# Antibody substitutions at the MraZ interface

The target is the transcriptional regulator MraZ from Mycobacterium sp.

Target sequence: MFLGTYTPKLDDKGRLTLPAKFRDALAGGLMVTKSQDHSLAVYPRAEFEKLARRASQASRSNPEARAFLRNLAAATDEQHPDAQGRITLSADHRRYASLSKECVVIGSVDYLEIWDAAAWQEYQQAHEENFSAATDETLRDII

Starting antibody Fv, numbered sequentially along each chain: VH: QVQLVQSGAEVKKPGASVKVSCKASGYTFTYAKIHWVRQAPGQGLEWMGYIHPFDDDTKYNEKFRGKATMTSDTSASTAYMELSSLRSDDTAVYYCARNQRPSFSLDYWGQGTTVTVSS VL: DIVMTQSPSTLSASVGDRVTITCKASQDVKNYLAWYQQKPGKAPKLLISDATTLQSGVPSRFSGSGSGTEFTLTISSLQPDDFATYFCQQYYDDPLTFGQGTKLEIK

In silico complex, binder last:
Amino acid sequence: MFLGTYTPKLDDKGRLTLPAKFRDALAGGLMVTKSQDHSLAVYPRAEFEKLARRASQASRSNPEARAFLRNLAAATDEQHPDAQGRITLSADHRRYASLSKECVVIGSVDYLEIWDAAAWQEYQQAHEENFSAATDETLRDII
Amino acid sequence: QVQLVQSGAEVKKPGASVKVSCKASGYTFTYAKIHWVRQAPGQGLEWMGYIHPFDDDTKYNEKFRGKATMTSDTSASTAYMELSSLRSDDTAVYYCARNQRPSFSLDYWGQGTTVTVSS
Amino acid sequence: DIVMTQSPSTLSASVGDRVTITCKASQDVKNYLAWYQQKPGKAPKLLISDATTLQSGVPSRFSGSGSGTEFTLTISSLQPDDFATYFCQQYYDDPLTFGQGTKLEIK
Repeated sequence: MFLGTYTPKLDDKGRLTLPAKFRDALAGGLMVTKSQDHSLAVYPRAEFEKLARRASQASRSNPEARAFLRNLAAATDEQHPDAQGRITLSADHRRYASLSKECVVIGSVDYLEIWDAAAWQEYQQAHEENFSAATDETLRDII
Repeated sequence: QVQLVQSGAEVKKPGASVKVSCKASGYTFTYAKIHWVRQAPGQGLEWMGYIHPFDDDTKYNEKFRGKATMTSDTSASTAYMELSSLRSDDTAVYYCARNQRPSFSLDYWGQGTTVTVSS
Repeated sequence: DIVMTQSPSTLSASVGDRVTITCKASQDVKNYLAWYQQKPGKAPKLLISDATTLQSGVPSRFSGSGSGTEFTLTISSLQPDDFATYFCQQYYDDPLTFGQGTKLEIK
């Protein structure tokens, strides 16, 4: 389970140190992929395999699910963190997420998100009012 | 309206320096990067680098490392580019331009600042 | 550095013509490509981002296509306002690089 907010810095080689508390969950390998809102997602290998299996099953009868699976596979980079818990973000991923030096890593229960810090601040400002004003309908399926 | 307004034209002698300003308005200055692009007379466009005002991250095209210095002043919503040790082949129009998510493309440009270096 | 090669360097056309400008990258740049229009004495103007996305306020007669190493800007029916120089730019990797430009002239 991944929870919390962390503010690592991207180095000049495109490396990002993942939170130490998550290293055991990621020791078996991880997948970096493009995600919503021009963020990146980091999945433990096992969680990515579950996602890929669900998409593969849906793709047999659904062209949109098949397109999703192809795009996901094309956008995914498999890695193992180094001895310091660092991963190297590809040029493709850094451009997609518009990353600069300061990044934000967010726990999203089954995976991590990587954001540009300025983009995260902008996203939070745009959506802070929505969260505090959420209706019972919005929360019903979650709670 | 997003707007980038650059400082006026400059005439300089070789060996001098020049500092070009780029004042931004119509958006949150720290949420977008400011790029600098030059265009020599009758030539194409050449990317010089960028600064991100949020964290002062700078990237330079190696061709301009040591020639150009990029800074910003968030309280004034202004980016600066200083050119040092000017030579006649530094004569060009210098543009500032911003990129803001989701694209890394340059969606708004300043009007350009002509720098002329002559003896 | 990623070299961007445009063709043709100069194109003569008449109002109403369909014109096509090509941009070739020296390596795969995915869809990280933009097209700009520049008129004499003016700053460039963004037309197309991410290879195919039309910028707000740009006429629908402009379209972009391609991915990877070969890209095309198309103007479906040339208007008097379209006579300008056009640049492609990759932003896949540093340094960001532009094509040499294509000057579109009235025939």

All structures and binding effects here are computed predictions, not measurements.

## CDR-H1, CDR-H3 and CDR-L3

Round 1. The predicted binding outlook for VH Y31->M/VH R101->S/VL D94->Y is strongly negative. In the starting design, VH Y31 lies against target Q121 and E122 and hydrogen-bonds to Q125. VH R101 bonds to the target backbone at D37, H38 and A97, and VL D94 forms a salt bridge with target R95. The variant cannot be placed reliably, and no single substitution can be blamed.

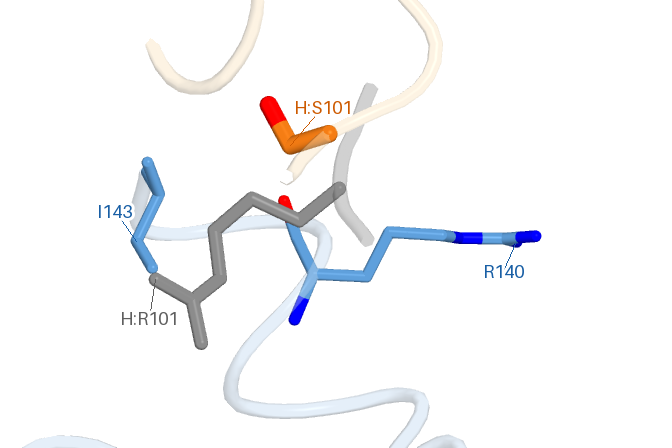
VH R101->S near target R140 and I143, with the old binder overlaid on the new pose (old side chain gray, new orange, target blue). Throughout, dashed lines are the polar contacts of just the one model drawn; the description keeps to bonds found in a majority of the models.

Round 2. Should VL Y91->D be adopted, the target is expected to be held about equally tightly. The backbone hydrogen bond to target R95 persists, and both the new aspartate and VL D50 form salt bridges with that arginine. Hydrogen bonds lost at VH Y31, VH K33 and VL Y32 may offset the gain. The starting design remains the running best.

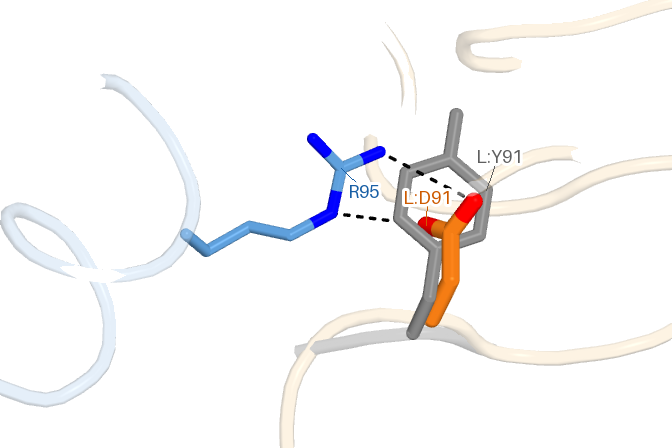
VL Y91->D beside target R95.

Round 3. With VL Y92->L/VL L96->M, the modelled binder appears to bind slightly more tightly, and both substitutions carry forward. Leucine, like tyrosine, rests against target A91 and D92 and bonds to R95 through its backbone, so the ring seems dispensable. VL position 96 only grazes target R95 in either form. These unchanged contacts do not explain the gain.

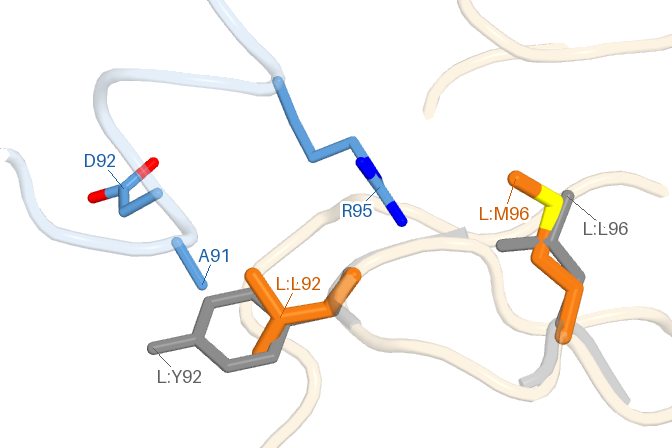
VL Y92->L/VL L96->M with target A91, D92 and R95.

## Ring side chains in CDR-H2, CDR-H3 and CDR-L1

Round 4. The VH H52->L variant is predicted to perform on par with the running best and is set aside. Histidine sits against target S100, whereas leucine only brushes S100, D116 and A118. Nearby, VH D55 loses contacts with target K101 and approaches the like-charged E102. New packing by VH Y31 and VL D93 may compensate.

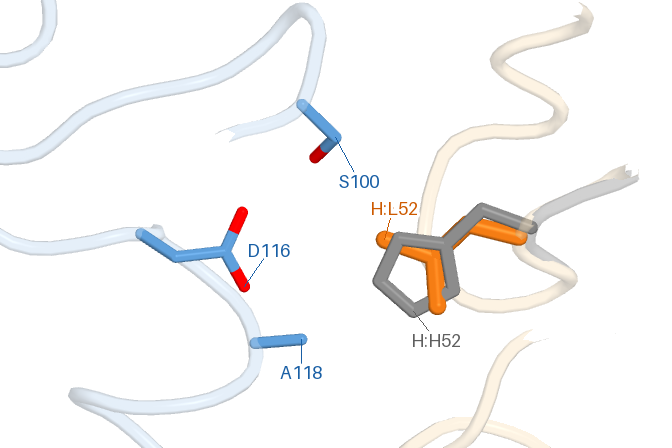
VH H52->L with target S100, D116 and A118.

Round 5. The computed annotation for VH F104->Y/VL Y32->W is affinity-neutral, and neither is kept. VH Y104 covers target R95 and S98 as phenylalanine does. VL W32 keeps a hydrogen bond to target D92 and lies against R95 and Y96, but gives up bonds to the target backbone. Both positions stay aromatic, which may be why the pair is tolerated.

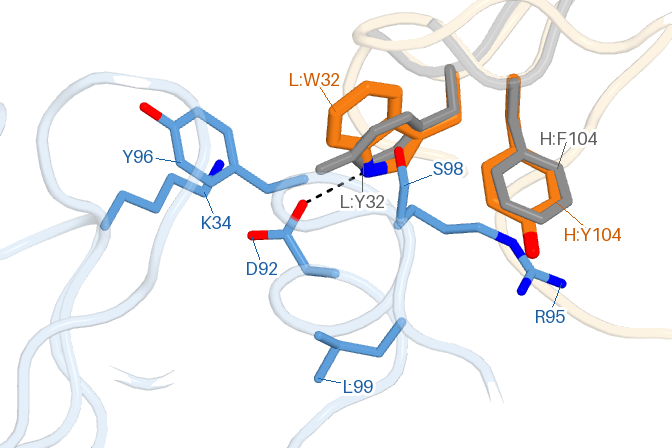
VH F104->Y/VL Y32->W with target K34, D92, R95, Y96 and S98.

## CDR-H3 and the surrounding loops

Round 6. The predicted outlook for VH R101->P is neutral, so arginine stays. Its long side chain bonds to the backbone of target D37 and H38 and touches H38, S98 and A119, while proline makes no lasting contact. New hydrogen bonds to target S98, from VH K33 and the VH P102 backbone, may make up the difference. A residue with extensive contacts can still be replaceable.

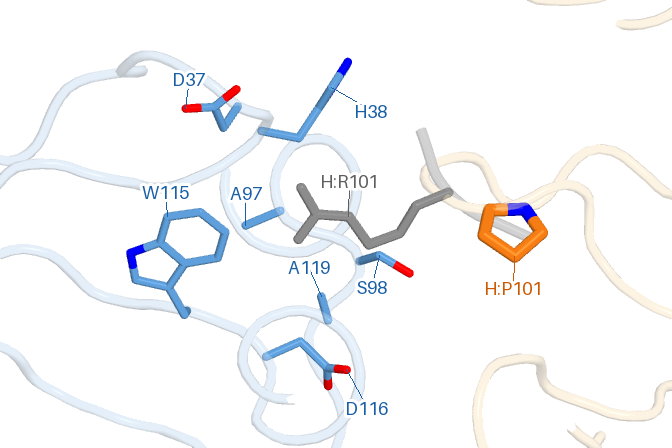
VH R101->P with target D37, H38, S98 and A119.

Round 7. Should VH Y31->F/VH R101->P be adopted, the predicted hold on the target stays about the same. Phenylalanine lacks the hydroxyl to bond with target Q125, but its ring still lies along the helix at Q121, E122 and Q125. Proline again loses the arginine's contacts as its neighbours bond to target S98. Ring packing may therefore suffice at VH position 31. Neither substitution is retained.

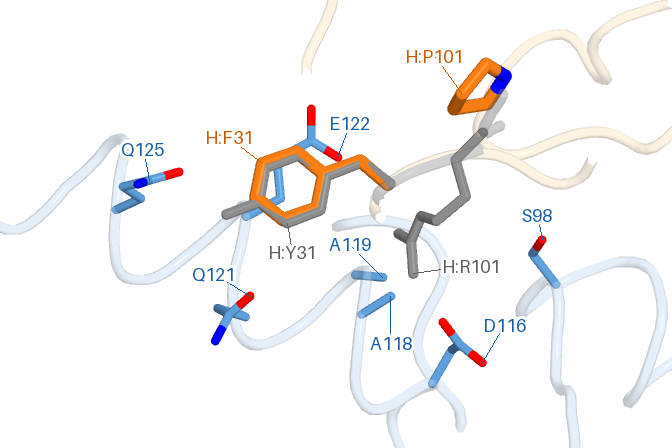
VH Y31->F/VH R101->P with target S98, Q121, E122 and Q125.

Round 8. With VH R101->S/VH P102->N/VL Y91->E, the binder is modelled to bind about as tightly, leaving the running best unchanged. Serine trades the arginine's hydrogen bonds for bonds to target E122 and, through its backbone, S98. Asparagine preserves proline's contact with target H38 and adds a backbone bond to it. VL E91 keeps the bond to target R95, which uses the binder's main chain and so need not depend on tyrosine.

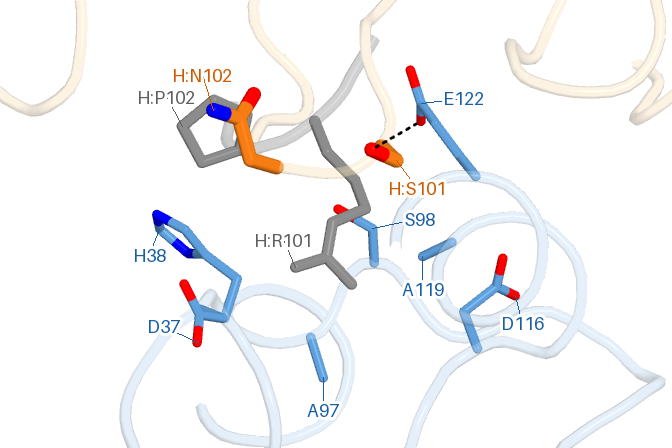
VH R101->S/VH P102->N with target H38, S98, A119 and E122.

Round 9. The VH P102->L/VL Y32->L/VL D94->K variant is predicted to perform far worse than the running best and is dropped. The original residues engage target H38, the D92 to Y96 stretch, and R95, respectively. Lysine would replace the salt bridge to target R95 with a like charge, a plausible penalty. With no dependable structure and simultaneous changes, that remains an inference.

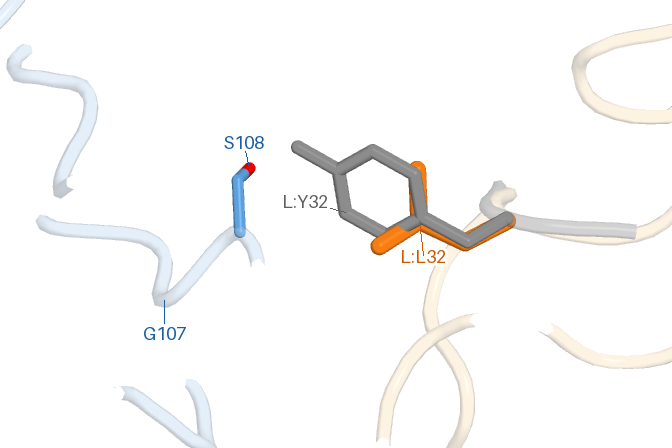
VL Y32->L near target G107 and S108, with the old binder overlaid on the new pose.

## The heavy chain along the target helix at A117 to Q125

Round 10. The computed annotation for VH Y31->Q/VH F54->M/VH R101->Y is strongly affinity-reducing, and the set is discarded. It removes the rings lying along target A117, A118, Q121 and E122, as well as the arginine that bonds to the target backbone. Flexible side chains may cover this helix poorly, but the binder's placement is too uncertain to tell.

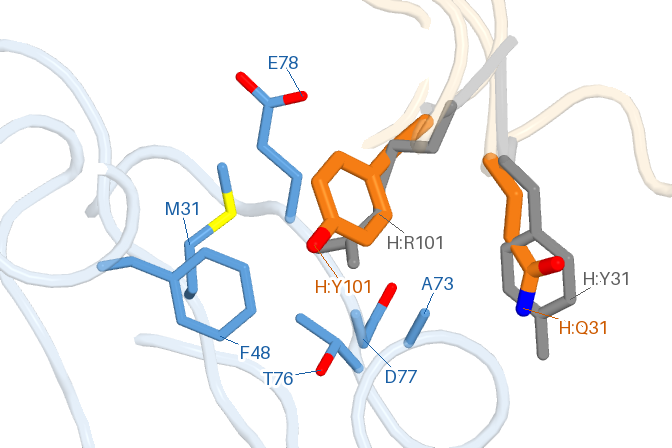
VH Y31->Q/VH R101->Y near target M31, F48, T76 and D77, with the old binder overlaid on the new pose.

Round 11. The predicted outlook for VH F54->Y is slightly positive, and it joins the running best. Tyrosine stays against target A117 and A118, whose small nonpolar side chains offer a surface for a flat ring, but no longer packs against Q121. The added hydroxyl shows no new hydrogen bond, so the gain is unexplained.

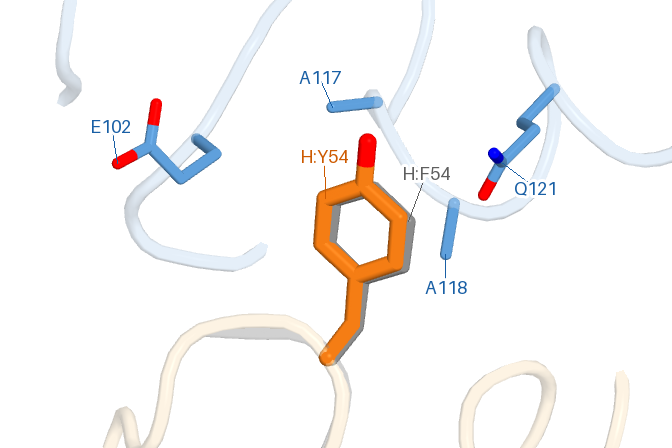
VH F54->Y with target E102, A117, A118 and Q121.

## Around target R95 and S98

Round 12. Should VH F104->D/VL L92->W be adopted, the target is expected to be held far more weakly, so neither is kept. No trustworthy complex emerges. Aspartate removes the ring covering target R95 and S98, and tryptophan adds bulk where leucine meets target A91 and D92. Either could contribute.

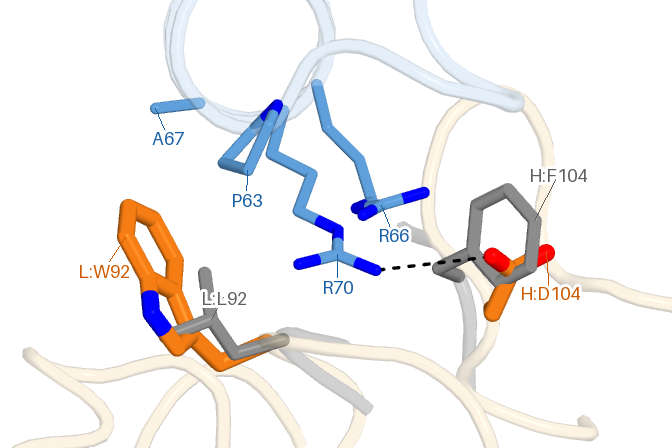
VH F104->D/VL L92->W near target P63, R66, A67 and R70, with the old binder overlaid on the new pose.

Round 13. With VH F104->E, the binder appears in the prediction to bind far less tightly, and phenylalanine stays. An acid might seem a natural partner for target R95, yet this substitution alone leaves no reliable binding arrangement. The site probably prefers a ring against target R95 and S98 to a charge that must shed water to fit.

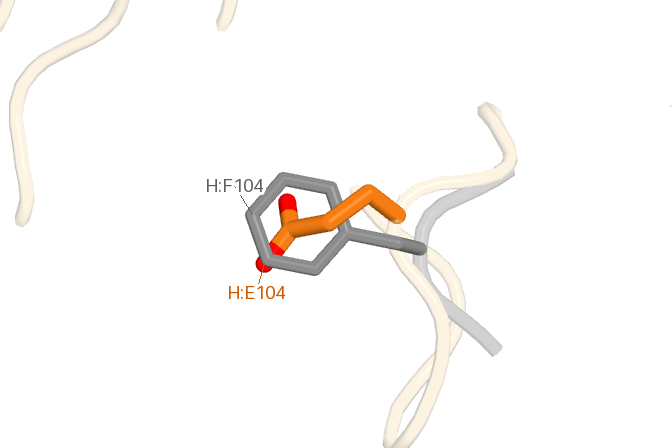
VH F104->E, with the old binder overlaid on the new pose and no target residue near enough to draw.

## Along the target loop at S98 to E102

Round 14. The VH Y54->V/VH D55->T/VH F104->Q variant is computed to perform worse than the running best and is not retained. Valine reaches target A118 but loses A117. Threonine touches target E102 without the aspartate's hydrogen bonds to S100, K101 and E102. Glutamine still lies against target R95 and S98 and adds a bond to S98. Losing the aromatic rings may be costly, but their effect cannot be separated from that of the threonine.

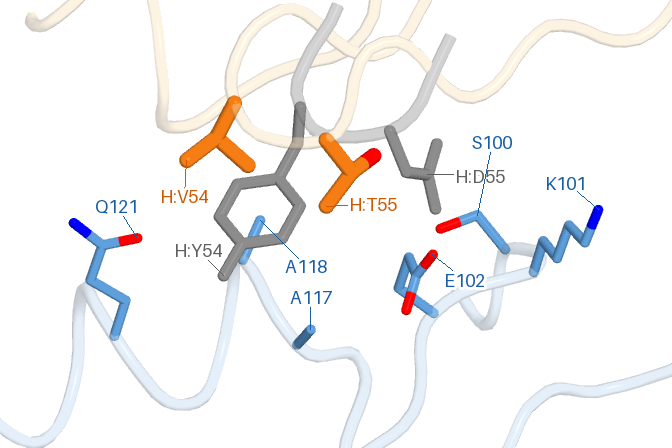
VH Y54->V/VH D55->T with target S100, K101, E102, A117 and A118.

Round 15. The predicted annotation for VH D57->T/VH R101->T is affinity-reducing, and the running best stands. VH T57 still touches target K101 but loses the bond to its backbone and the contact with S100. VH T101 retains only the contact with target A119. Since other replacements of VH R101 are tolerated, the loss of VH D57 is a plausible cause, though it is not tested alone.

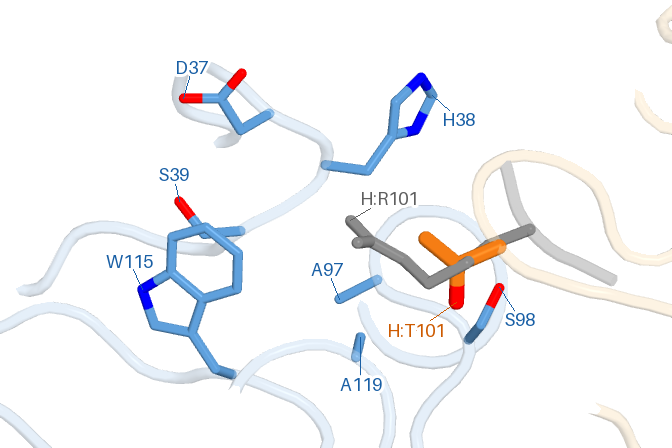
VH R101->T with target D37, H38, S98 and A119.

Round 16. The predicted outlook for VH K33->F/VH D55->S/VL D93->E is positive, and all three carry forward. Phenylalanine exchanges lysine's hydrogen bond to the target S98 backbone for packing against S98 and S100. Serine gives up the aspartate's hydrogen bonds but still touches target E102, while VL position 93 continues to skim target A91 and R95. VH R101 also regains its bond to the target A97 backbone. Added ring packing and less negative charge beside target E102 could both help, but neither is isolated.

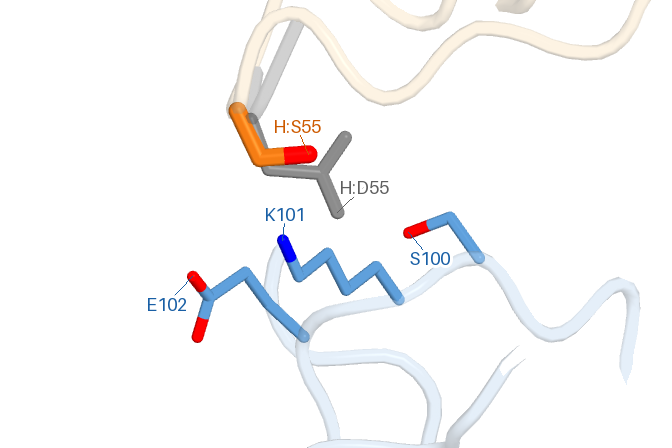
VH D55->S with target S100, K101 and E102.

## The whole interface

The overall best is the round 16 design, predicted to bind far better than the start. It carries VH K33->F/VH F54->Y/VH D55->S/VL Y92->L/VL D93->E/VL L96->M.

Final sequence: VH: QVQLVQSGAEVKKPGASVKVSCKASGYTFTYAFIHWVRQAPGQGLEWMGYIHPYSDDTKYNEKFRGKATMTSDTSASTAYMELSSLRSDDTAVYYCARNQRPSFSLDYWGQGTTVTVSS VL: DIVMTQSPSTLSASVGDRVTITCKASQDVKNYLAWYQQKPGKAPKLLISDATTLQSGVPSRFSGSGSGTEFTLTISSLQPDDFATYFCQQYLEDPMTFGQGTKLEIK

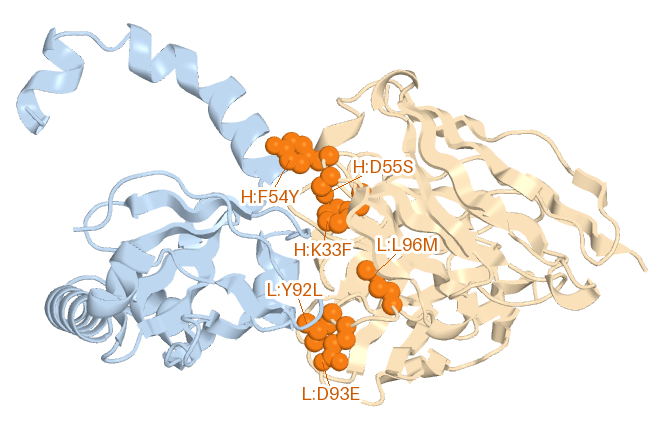
The final complex, with the target pale blue, the binder pale orange and side chains that differ from the start as orange spheres.

Around target R95, the predictions favor an aromatic ring at VH 104, the best-supported preference. They also favor retaining the acid at VL 94 and a hydrogen-bonding aromatic at VL 32. VL 91 and VL 92 bond through their backbones and allow some variety, with leucine sufficient at VL 92.

Along the target helix from A117 to Q125, they favor rings at VH 31 and VH 54, with tyrosine slightly preferred at the latter. At the target loop from S98 to E102, they favor VH F33 together with a small, neutral VH S55, while VH D57 keeps its bond to the target backbone. VH 101 is more forgiving than its contacts suggest.

The clearest thing to avoid is an acid at VH 104. On the weaker evidence of combined substitutions, the predictions also disfavor reversing the charge at VL 94, replacing VH D57, and removing the rings at VH 31, VH 54 or VL 32.